Biochemist: An arginine on one of the target's strands meets both chains of this antibody Fv. The target is a gamma-glutamylcyclotransferase AIG2-like domain-containing protein from Bacillales, or possibly one domain of it.

Target sequence: MIPVFVYGTLLEGESNHHVVASYTLSSRPGVVYGKLYDCGDYPAIVLAGYGDGDLVEGWWLIVTEEGLARMDALEEYYGPGMPNDYERIWVRDARREEREGWIYAWADSRGCPAISGRSWRKYRESRQTVAERAPADPS

Starting antibody: VH: QVQLVQSGAEVKKPGASVKVSCKAFGYTFTDDLIHWVRQAPGQGLEWVGWIYPENGFTNYAQKFQGRVTMTRDTSISTAYMELSRLRSDDTAVYYCARDEDGKFELDIWGQGTMVTVSS VL: DIQMTQSPSSVSASVGDRVTIACRASESVTRLLNWYQQRPGKAPQLLIYAASKLQSGVPSRFSGSGSGTDFTLTINSLQPEDFATYYCQQDWMLPVTFGGGTKLEIK

Folding the sequences together gives this model.
Amino acid sequence: MIPVFVYGTLLEGESNHHVVASYTLSSRPGVVYGKLYDCGDYPAIVLAGYGDGDLVEGWWLIVTEEGLARMDALEEYYGPGMPNDYERIWVRDARREEREGWIYAWADSRGCPAISGRSWRKYRESRQTVAERAPADPS
Amino acid sequence: QVQLVQSGAEVKKPGASVKVSCKAFGYTFTDDLIHWVRQAPGQGLEWVGWIYPENGFTNYAQKFQGRVTMTRDTSISTAYMELSRLRSDDTAVYYCARDEDGKFELDIWGQGTMVTVSS
Amino acid sequence: DIQMTQSPSSVSASVGDRVTIACRASESVTRLLNWYQQRPGKAPQLLIYAASKLQSGVPSRFSGSGSGTDFTLTINSLQPEDFATYYCQQDWMLPVTFGGGTKLEIK
Repeated sequence: MIPVFVYGTLLEGESNHHVVASYTLSSRPGVVYGKLYDCGDYPAIVLAGYGDGDLVEGWWLIVTEEGLARMDALEEYYGPGMPNDYERIWVRDARREEREGWIYAWADSRGCPAISGRSWRKYRESRQTVAERAPADPS
Repeated sequence: QVQLVQSGAEVKKPGASVKVSCKAFGYTFTDDLIHWVRQAPGQGLEWVGWIYPENGFTNYAQKFQGRVTMTRDTSISTAYMELSRLRSDDTAVYYCARDEDGKFELDIWGQGTMVTVSS
Repeated sequence: DIQMTQSPSSVSASVGDRVTIACRASESVTRLLNWYQQRPGKAPQLLIYAASKLQSGVPSRFSGSGSGTDFTLTINSLQPEDFATYYCQQDWMLPVTFGGGTKLEIK
């Protein structure tokens, strides 16, 4: 039973949730200290210390070992000291410190623009809603 | 000041359905999970499931899967639980409870709705 | 599913007594264990969360301890309003599960 905080494409209703759906035993909302960055089709978090940054909204999943391995593959995490894309780091919930587990994070923004809100889903939906309502000109 | 107010008692026959409402006051309804918990007369507490009002996502206890539907109307800050194909052992008080930020610590409870199922 | 076992199922005590209620989980729930008080005819009320943290407005005579599988609720210097049923609840995994309750009765 392995707790993992997800905040991006692994969320239920997002593009990569199917990667872990069959291996998820429990899910619940949560928050961590950090800053979200817009990497186009996916987000990245840069973690912050207690009280030291914005809150990032997401979900705590309890997954099997196989579920964790599938997430590692998706996030291109190969182990400590390896040439990883995302680092897998142990973090505590910002509001419920007894809840802790893994998160996939970047060390820095890599030049991606910051997201002003706390939620990738809300940010993505607001961008999509604006685009879908733009006037169409058939001519 | 924060409170949950539930609909009144219901008497139903076996095979019917019941829909209980839970109206939230004093906080932003879409921010927090609403759990449903029932208690048969003289018995303990039994979790039915939760709904996240922001997006309508639900999670039901396996025992109720296929018989329970949880919905919400964010325009009136109200959650609903509908239980179908009622049997006599569904007789219970049904509570809604707020779970602030999904912590699964149920800090505010509704007053309860007695549902009696009898022939 | 995580089974929650409370003991005793009932206890008789007098005002001023110290009462201890046990809760055991079938597997580790870490410290993610809550306690509720239910007075007759009323909804449950949260007393303790995270095994040992008092909810706002709860008197200091209530305390909780434990982690993993074994947890304890203690009431020091019992008051008339404390005669109620007490439930533990784990918040580690879904489905949410409660203990069977401990009824605290006036002696």

How do they fit together?

Structural biologist: The complexes are models, and every binding outcome is predicted from them rather than measured. That arginine is the target's Arg28. The site also includes Pro29 and Trp59 on strands, and a charged loop from Arg95 to Arg99. Numbering is sequential along each chain, without an antibody scheme. Antibody positions are marked heavy-chain or light-chain; the other residues are the target's.

Biochemist: What does light-chain D91G do in CDR-L3?

Structural biologist: Predicted affinity is far lower than the start's. The aspartate forms salt bridges with Arg28, Arg96 and Arg99, which glycine cannot supply. That probably explains the loss, though the mutant has no reliable placement.

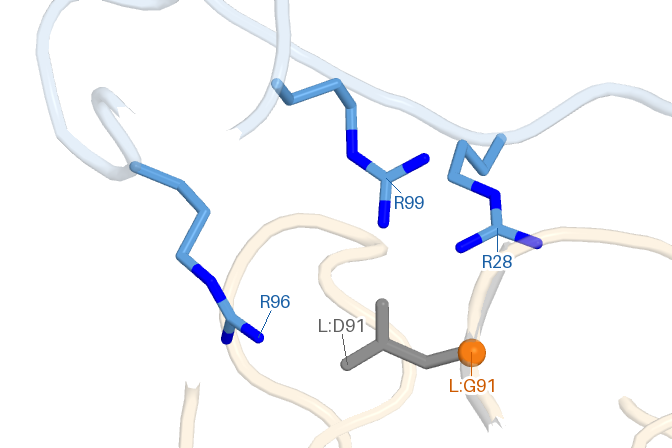
Light-chain D91G laid onto the earlier pose, with the old side chain gray, the new residue orange, and the target's Arg28, Arg96 and Arg99 blue. Dashes in these pictures mark polar contacts in a single prediction; the discussion ignores those that don't recur across predictions.

Biochemist: And heavy-chain D101Y in CDR-H3 with light-chain M93W in CDR-L3?

Structural biologist: A large predicted loss. The aspartate pairs with Arg95 and the methionine rests against Met1. The bulky rings may not fit, but the binding mode is uncertain and neither can be blamed alone.

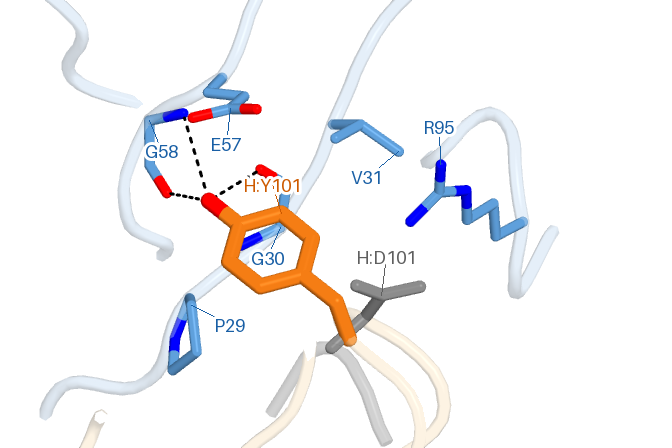
Heavy-chain D101Y with the target's Pro29, Gly30 and Arg95.

Biochemist: How about light-chain W92F, also in CDR-L3?

Structural biologist: It is expected to be a weaker binder, so the start remains the current lead. Tryptophan lies against Pro3 and Ile62 and has a backbone hydrogen bond with Arg28. A smaller ring may cover that nonpolar patch less well, though its contacts are unresolved.

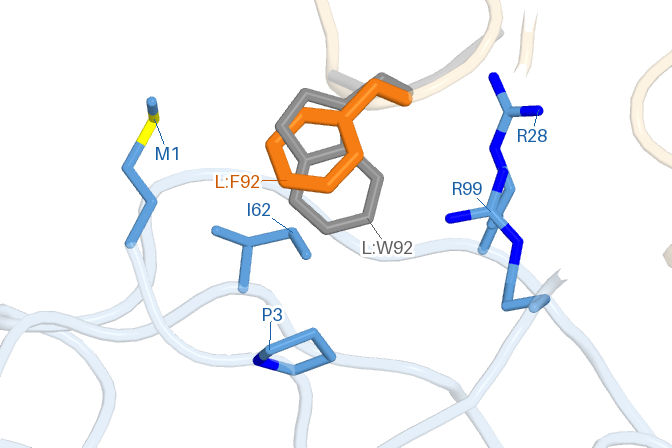
Light-chain W92F with the target's Pro3, Arg28 and Ile62.

Biochemist: What about heavy-chain N55I and F57S together in CDR-H2?

Structural biologist: They are predicted to improve binding, and this design becomes the current lead. The asparagine has no consistent partner, whereas isoleucine grazes Trp59 and Arg121. Serine gives up phenylalanine's packing against Glu12 and just reaches Trp59. Elsewhere, heavy-chain Glu54 gains a salt bridge to Lys122, while light-chain Trp92 leaves Pro3. The loop may settle more favorably, but the credit belongs to the pair.

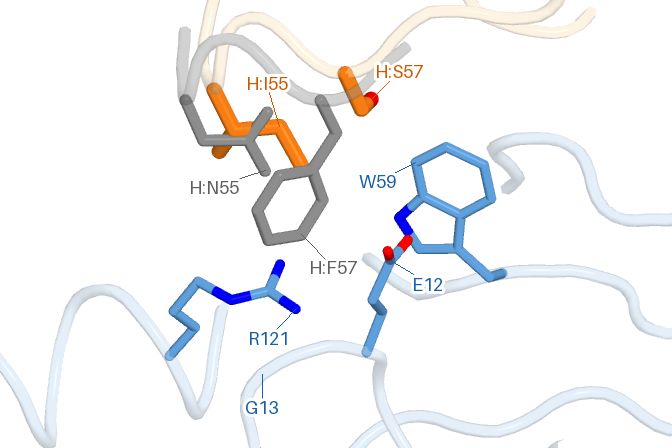
Heavy-chain N55I and F57S with the target's Glu12, Trp59 and Arg121.

Biochemist: On that background, what does light-chain L32Y do in CDR-L1?

Structural biologist: It is predicted to destabilize the complex severely. Leucine sits against Glu98, and tyrosine may be too large to sit the same way, although no dependable arrangement emerges.

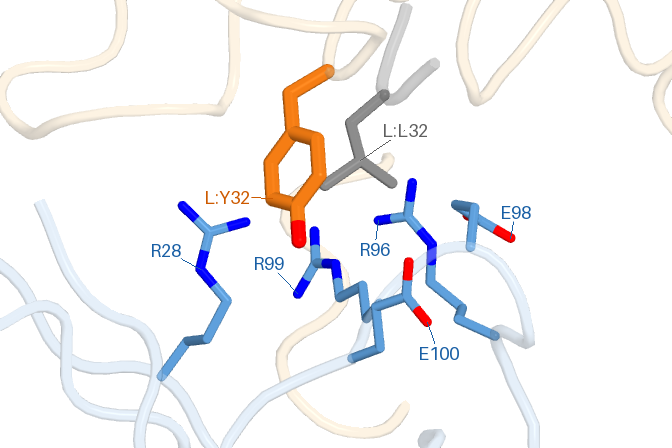
Light-chain L32Y with the target's Arg96, Glu98 and Arg99.

Biochemist: And next door, light-chain R31N?

Structural biologist: Predicted affinity is much lower. The arginine only brushes Glu98 and the mutant's placement is uncertain, so contacts explain little. Positive charge near that glutamate may matter.

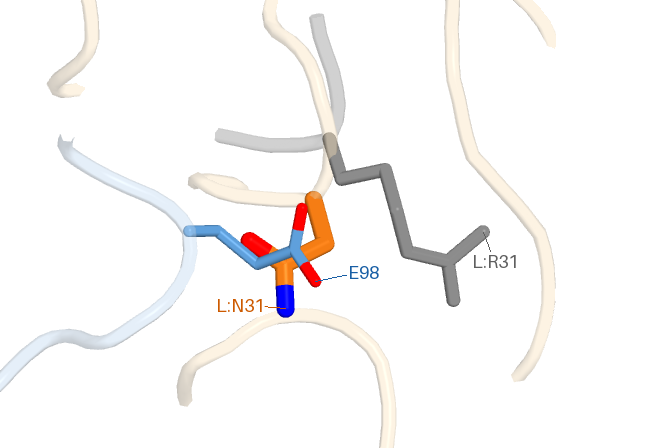
Light-chain R31N with the target's Glu98.

Biochemist: How does heavy-chain S57M fare with light-chain D91E?

Structural biologist: That design is expected to be a far weaker binder. The serine hardly reaches Trp59, while the aspartate has a salt bridge to Arg28 and backbone hydrogen bonds with Arg28 and Arg99. Glutamate keeps the charge but may be too long. With two mutations and an unsettled complex, that remains a guess.

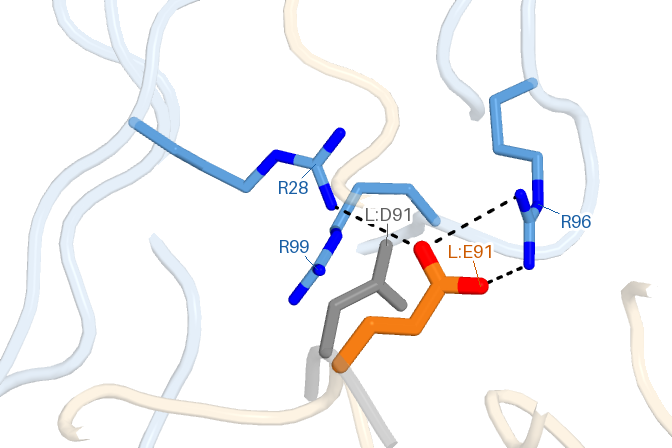
Light-chain D91E with the target's Arg28, Arg96 and Arg99.

Biochemist: What about heavy-chain F104Q in CDR-H3 with light-chain R31K?

Structural biologist: A predicted gain, and both join the current lead. Phenylalanine packs against Arg28, Arg96 and Arg99; glutamine stays against Arg28 and Arg99 and hydrogen-bonds to both. An amide plausibly suits these arginines, though its effect isn't isolated. The lysine retains the charge without a persistent contact here, and light-chain Trp92 loses a backbone hydrogen bond with Arg99.

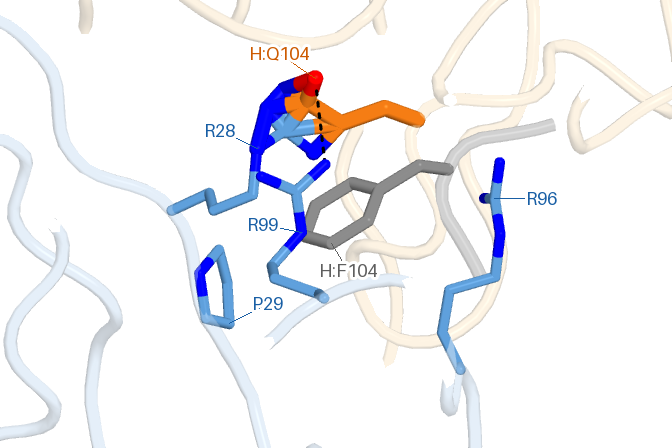
Heavy-chain F104Q with the target's Arg28, Arg96 and Arg99.

Biochemist: And heavy-chain D101I?

Structural biologist: Predicted affinity is far higher, making this the current lead. Aspartate's salt bridge to Arg95 goes, but isoleucine lies against Pro29 and Gly30 and makes a backbone hydrogen bond with Arg95. Heavy-chain Trp50 and Tyr52 also close onto Pro29, and heavy-chain Glu54 packs against Lys122. Burying the proline seems worth more than the charge pair.

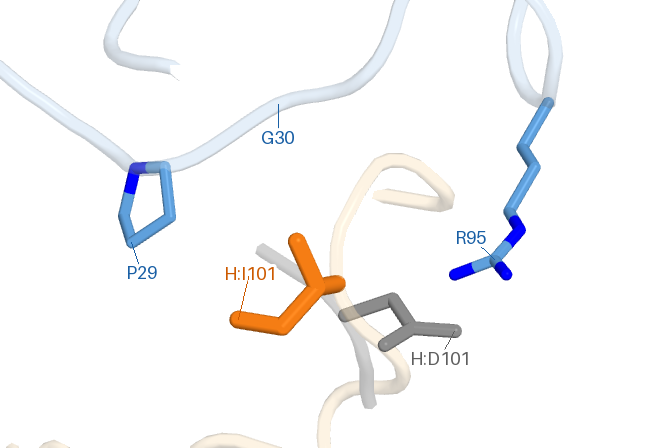
Heavy-chain D101I with the target's Pro29, Gly30 and Arg95.

Biochemist: What happens with heavy-chain S57I and light-chain L32F?

Structural biologist: They are predicted to impair binding greatly. Isoleucine reaches Glu12, and phenylalanine adds Arg96 to leucine's partners, Glu98 and Arg99. Despite further new contacts, heavy-chain Trp50 leaves Pro29, heavy-chain Gln104 stops packing against Arg99, and light-chain Tyr49 leaves Arg96. The added bulk may displace better interactions.

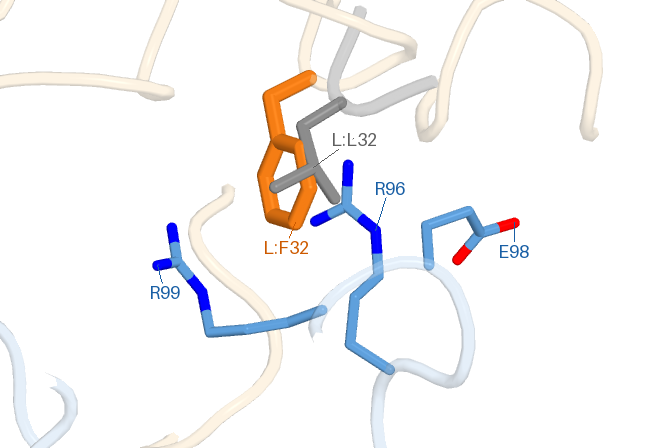
Light-chain L32F with the target's Arg96, Glu98 and Arg99.

Biochemist: How about two charge reversals, heavy-chain D99K in CDR-H3 and light-chain K31D?

Structural biologist: The predicted loss is large. In the current lead, heavy-chain Asp99 pairs with Arg28, and light-chain Lys31 now rests on Glu98. Either reversal could bring like charges together, though the mutant cannot be placed reliably.

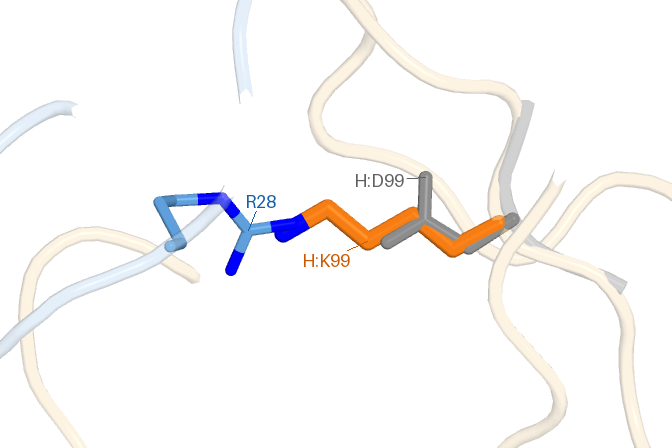
Heavy-chain D99K laid onto the earlier pose, with the target's Arg28.

Biochemist: And heavy-chain W50M in CDR-H2 with heavy-chain K103D in CDR-H3?

Structural biologist: This is expected to be a much weaker binder. Tryptophan covers Pro29 and Trp59, whereas methionine merely skims Ser27. Heavy-chain Tyr52 also loses Pro29, and light-chain Trp92 loses Pro3. Aspartate keeps lysine's backbone hydrogen bond with Arg96, so I suspect the lost ring, without excluding the charge change.

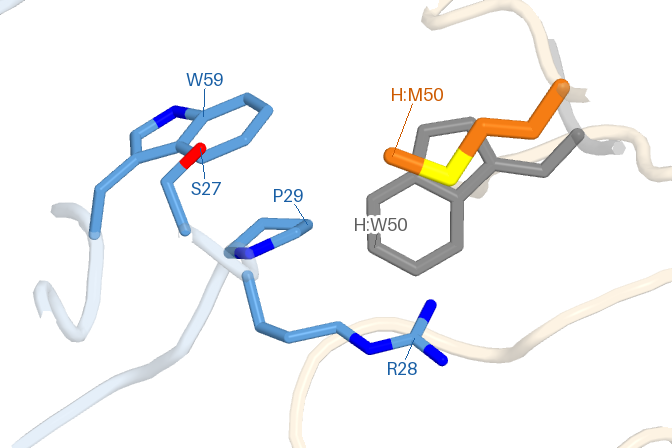
Heavy-chain W50M with the target's Ser27, Pro29 and Trp59.

Biochemist: What comes of heavy-chain Q104D with light-chain W92F?

Structural biologist: Predicted affinity is about unchanged, and the current lead stays. Aspartate forms salt bridges with glutamine's partners, Arg28 and Arg99, while heavy-chain Glu105 loses its bridge to Arg96. Phenylalanine keeps Ile62 and trades Pro3 for Met1. Since light-chain W92F alone is unfavorable in the start, the aspartate may compensate, but the backgrounds differ.

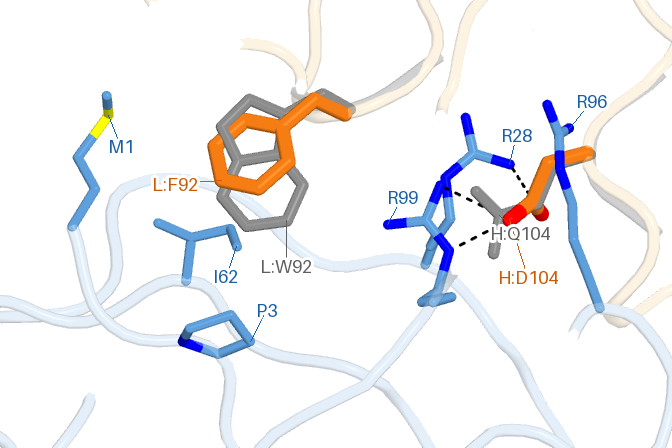
Heavy-chain Q104D and light-chain W92F with the target's Met1, Pro3, Arg28, Ile62 and Arg99.

Biochemist: What about heavy-chain G102F and Q104F, both in CDR-H3?

Structural biologist: They are predicted to destabilize the complex considerably. Glycine lightly touches Pro29, Gly30 and the charged loop; its replacement presses against Pro29, Gly30, Val31 and Glu57. Glutamine's hydrogen bond to Arg99 disappears, heavy-chain Asp99 loses its bridge to Arg28, and heavy-chain Tyr52 leaves Pro29 and Trp59. The rings seem to push their neighbors out of place.

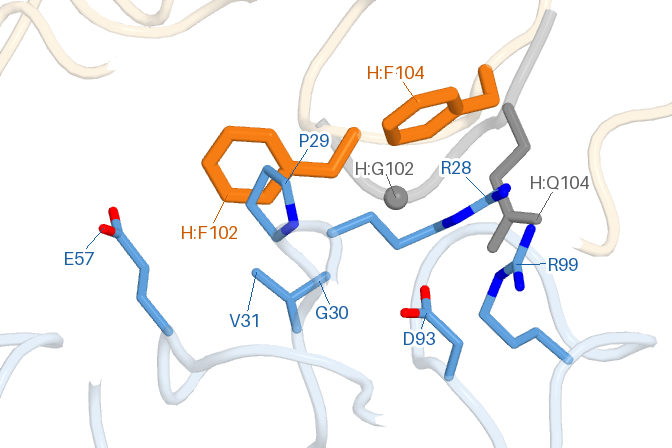
Heavy-chain G102F and Q104F with the target's Arg28, Pro29, Val31 and Glu57.

Biochemist: And heavy-chain G102S with light-chain L32W?

Structural biologist: A steep predicted loss, with no trustworthy arrangement to inspect. The glycine lies close to the target, and the leucine fits against Glu98 and Arg99, so enlarging either could cause crowding.

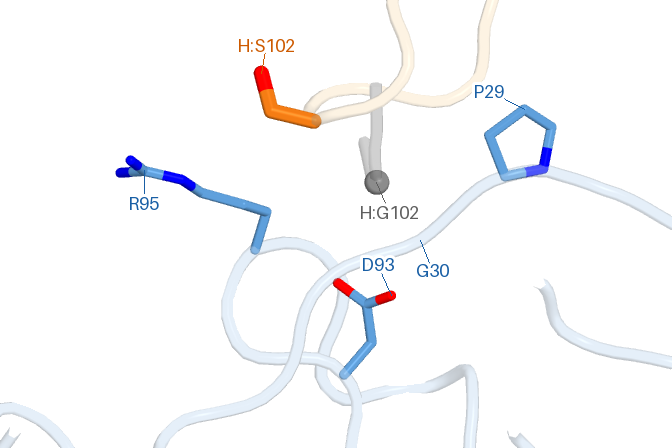
Heavy-chain G102S with the target's Pro29, Gly30, Asp93 and Arg95.

Biochemist: How do light-chain E27L and L32Y fare together in CDR-L1?

Structural biologist: Predicted affinity is far lower. Glutamate's faint contact with Met1 goes, while tyrosine keeps Glu98 and Arg99, adds Arg96 and hydrogen-bonds to the Arg99 backbone. Those contacts don't explain the result, but it agrees with the tyrosine's effect alone.

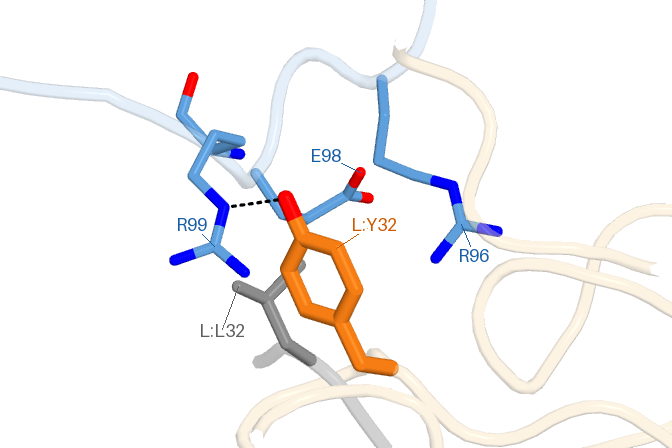
Light-chain L32Y with the target's Arg96, Glu98 and Arg99.

Biochemist: What about light-chain L32Q?

Structural biologist: It is predicted to impair binding sharply. Glutamine exchanges leucine's packing against Glu98 and Arg99 for a hydrogen bond to Arg96. Heavy-chain Trp50 and Tyr52 lose Pro29, and heavy-chain Glu54 loses its bridge to Lys122. Leucine's shape may help seat the whole Fv, which would also fit the aromatic results.

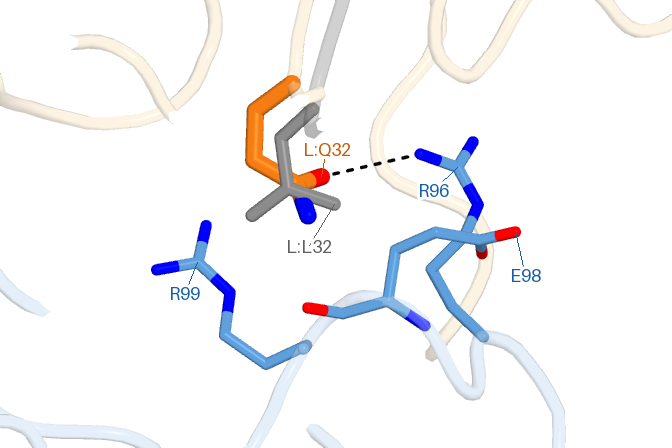
Light-chain L32Q with the target's Arg96, Glu98 and Arg99.

Biochemist: Which design is best overall?

Structural biologist: The one carrying heavy-chain N55I, F57S, D101I and F104Q with light-chain R31K. It is expected to be a far stronger binder than the start, and its interface is modeled with confidence.

Its sequence: VH: QVQLVQSGAEVKKPGASVKVSCKAFGYTFTDDLIHWVRQAPGQGLEWVGWIYPEIGSTNYAQKFQGRVTMTRDTSISTAYMELSRLRSDDTAVYYCARDEIGKQELDIWGQGTMVTVSS VL: DIQMTQSPSSVSASVGDRVTIACRASESVTKLLNWYQQRPGKAPQLLIYAASKLQSGVPSRFSGSGSGTDFTLTINSLQPEDFATYYCQQDWMLPVTFGGGTKLEIK

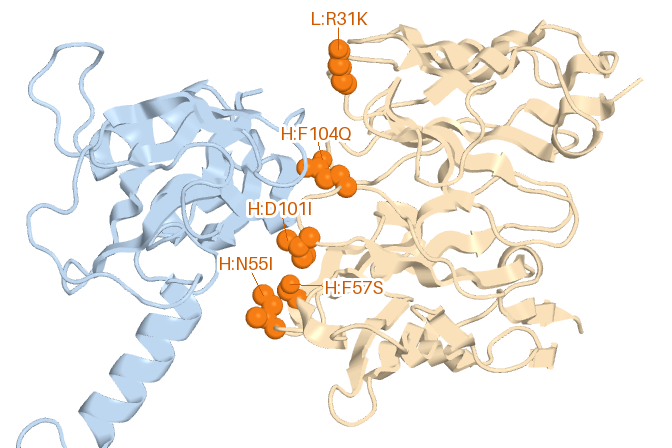
The final complex, with the target pale blue, the antibody pale orange and side chains that differ from the start as orange spheres.

Biochemist: So what does this target want from a binder?

Structural biologist: The predictions favor nonpolar cover over Pro29, Gly30 and Trp59, from heavy-chain Ile101, Trp50 and Tyr52. Around Arg28 and Arg99, they favor short acids at light-chain 91 and heavy-chain 99, with glutamine or perhaps aspartate at heavy-chain 104. Glu98 appears best served by light-chain Leu32 and positive charge at light-chain 31 and 53. At the edges, light-chain Trp92 covers Pro3 and Ile62, and heavy-chain Glu54 pairs with Lys122.

They disfavor aromatics or glutamine at light-chain 32 and removing the acid at light-chain 91. Paired mutations also caution against enlarging heavy-chain Gly102, replacing heavy-chain Trp50 or reversing complementary charges. An added contact seems to be a poor bargain when it unseats the packing around Pro29.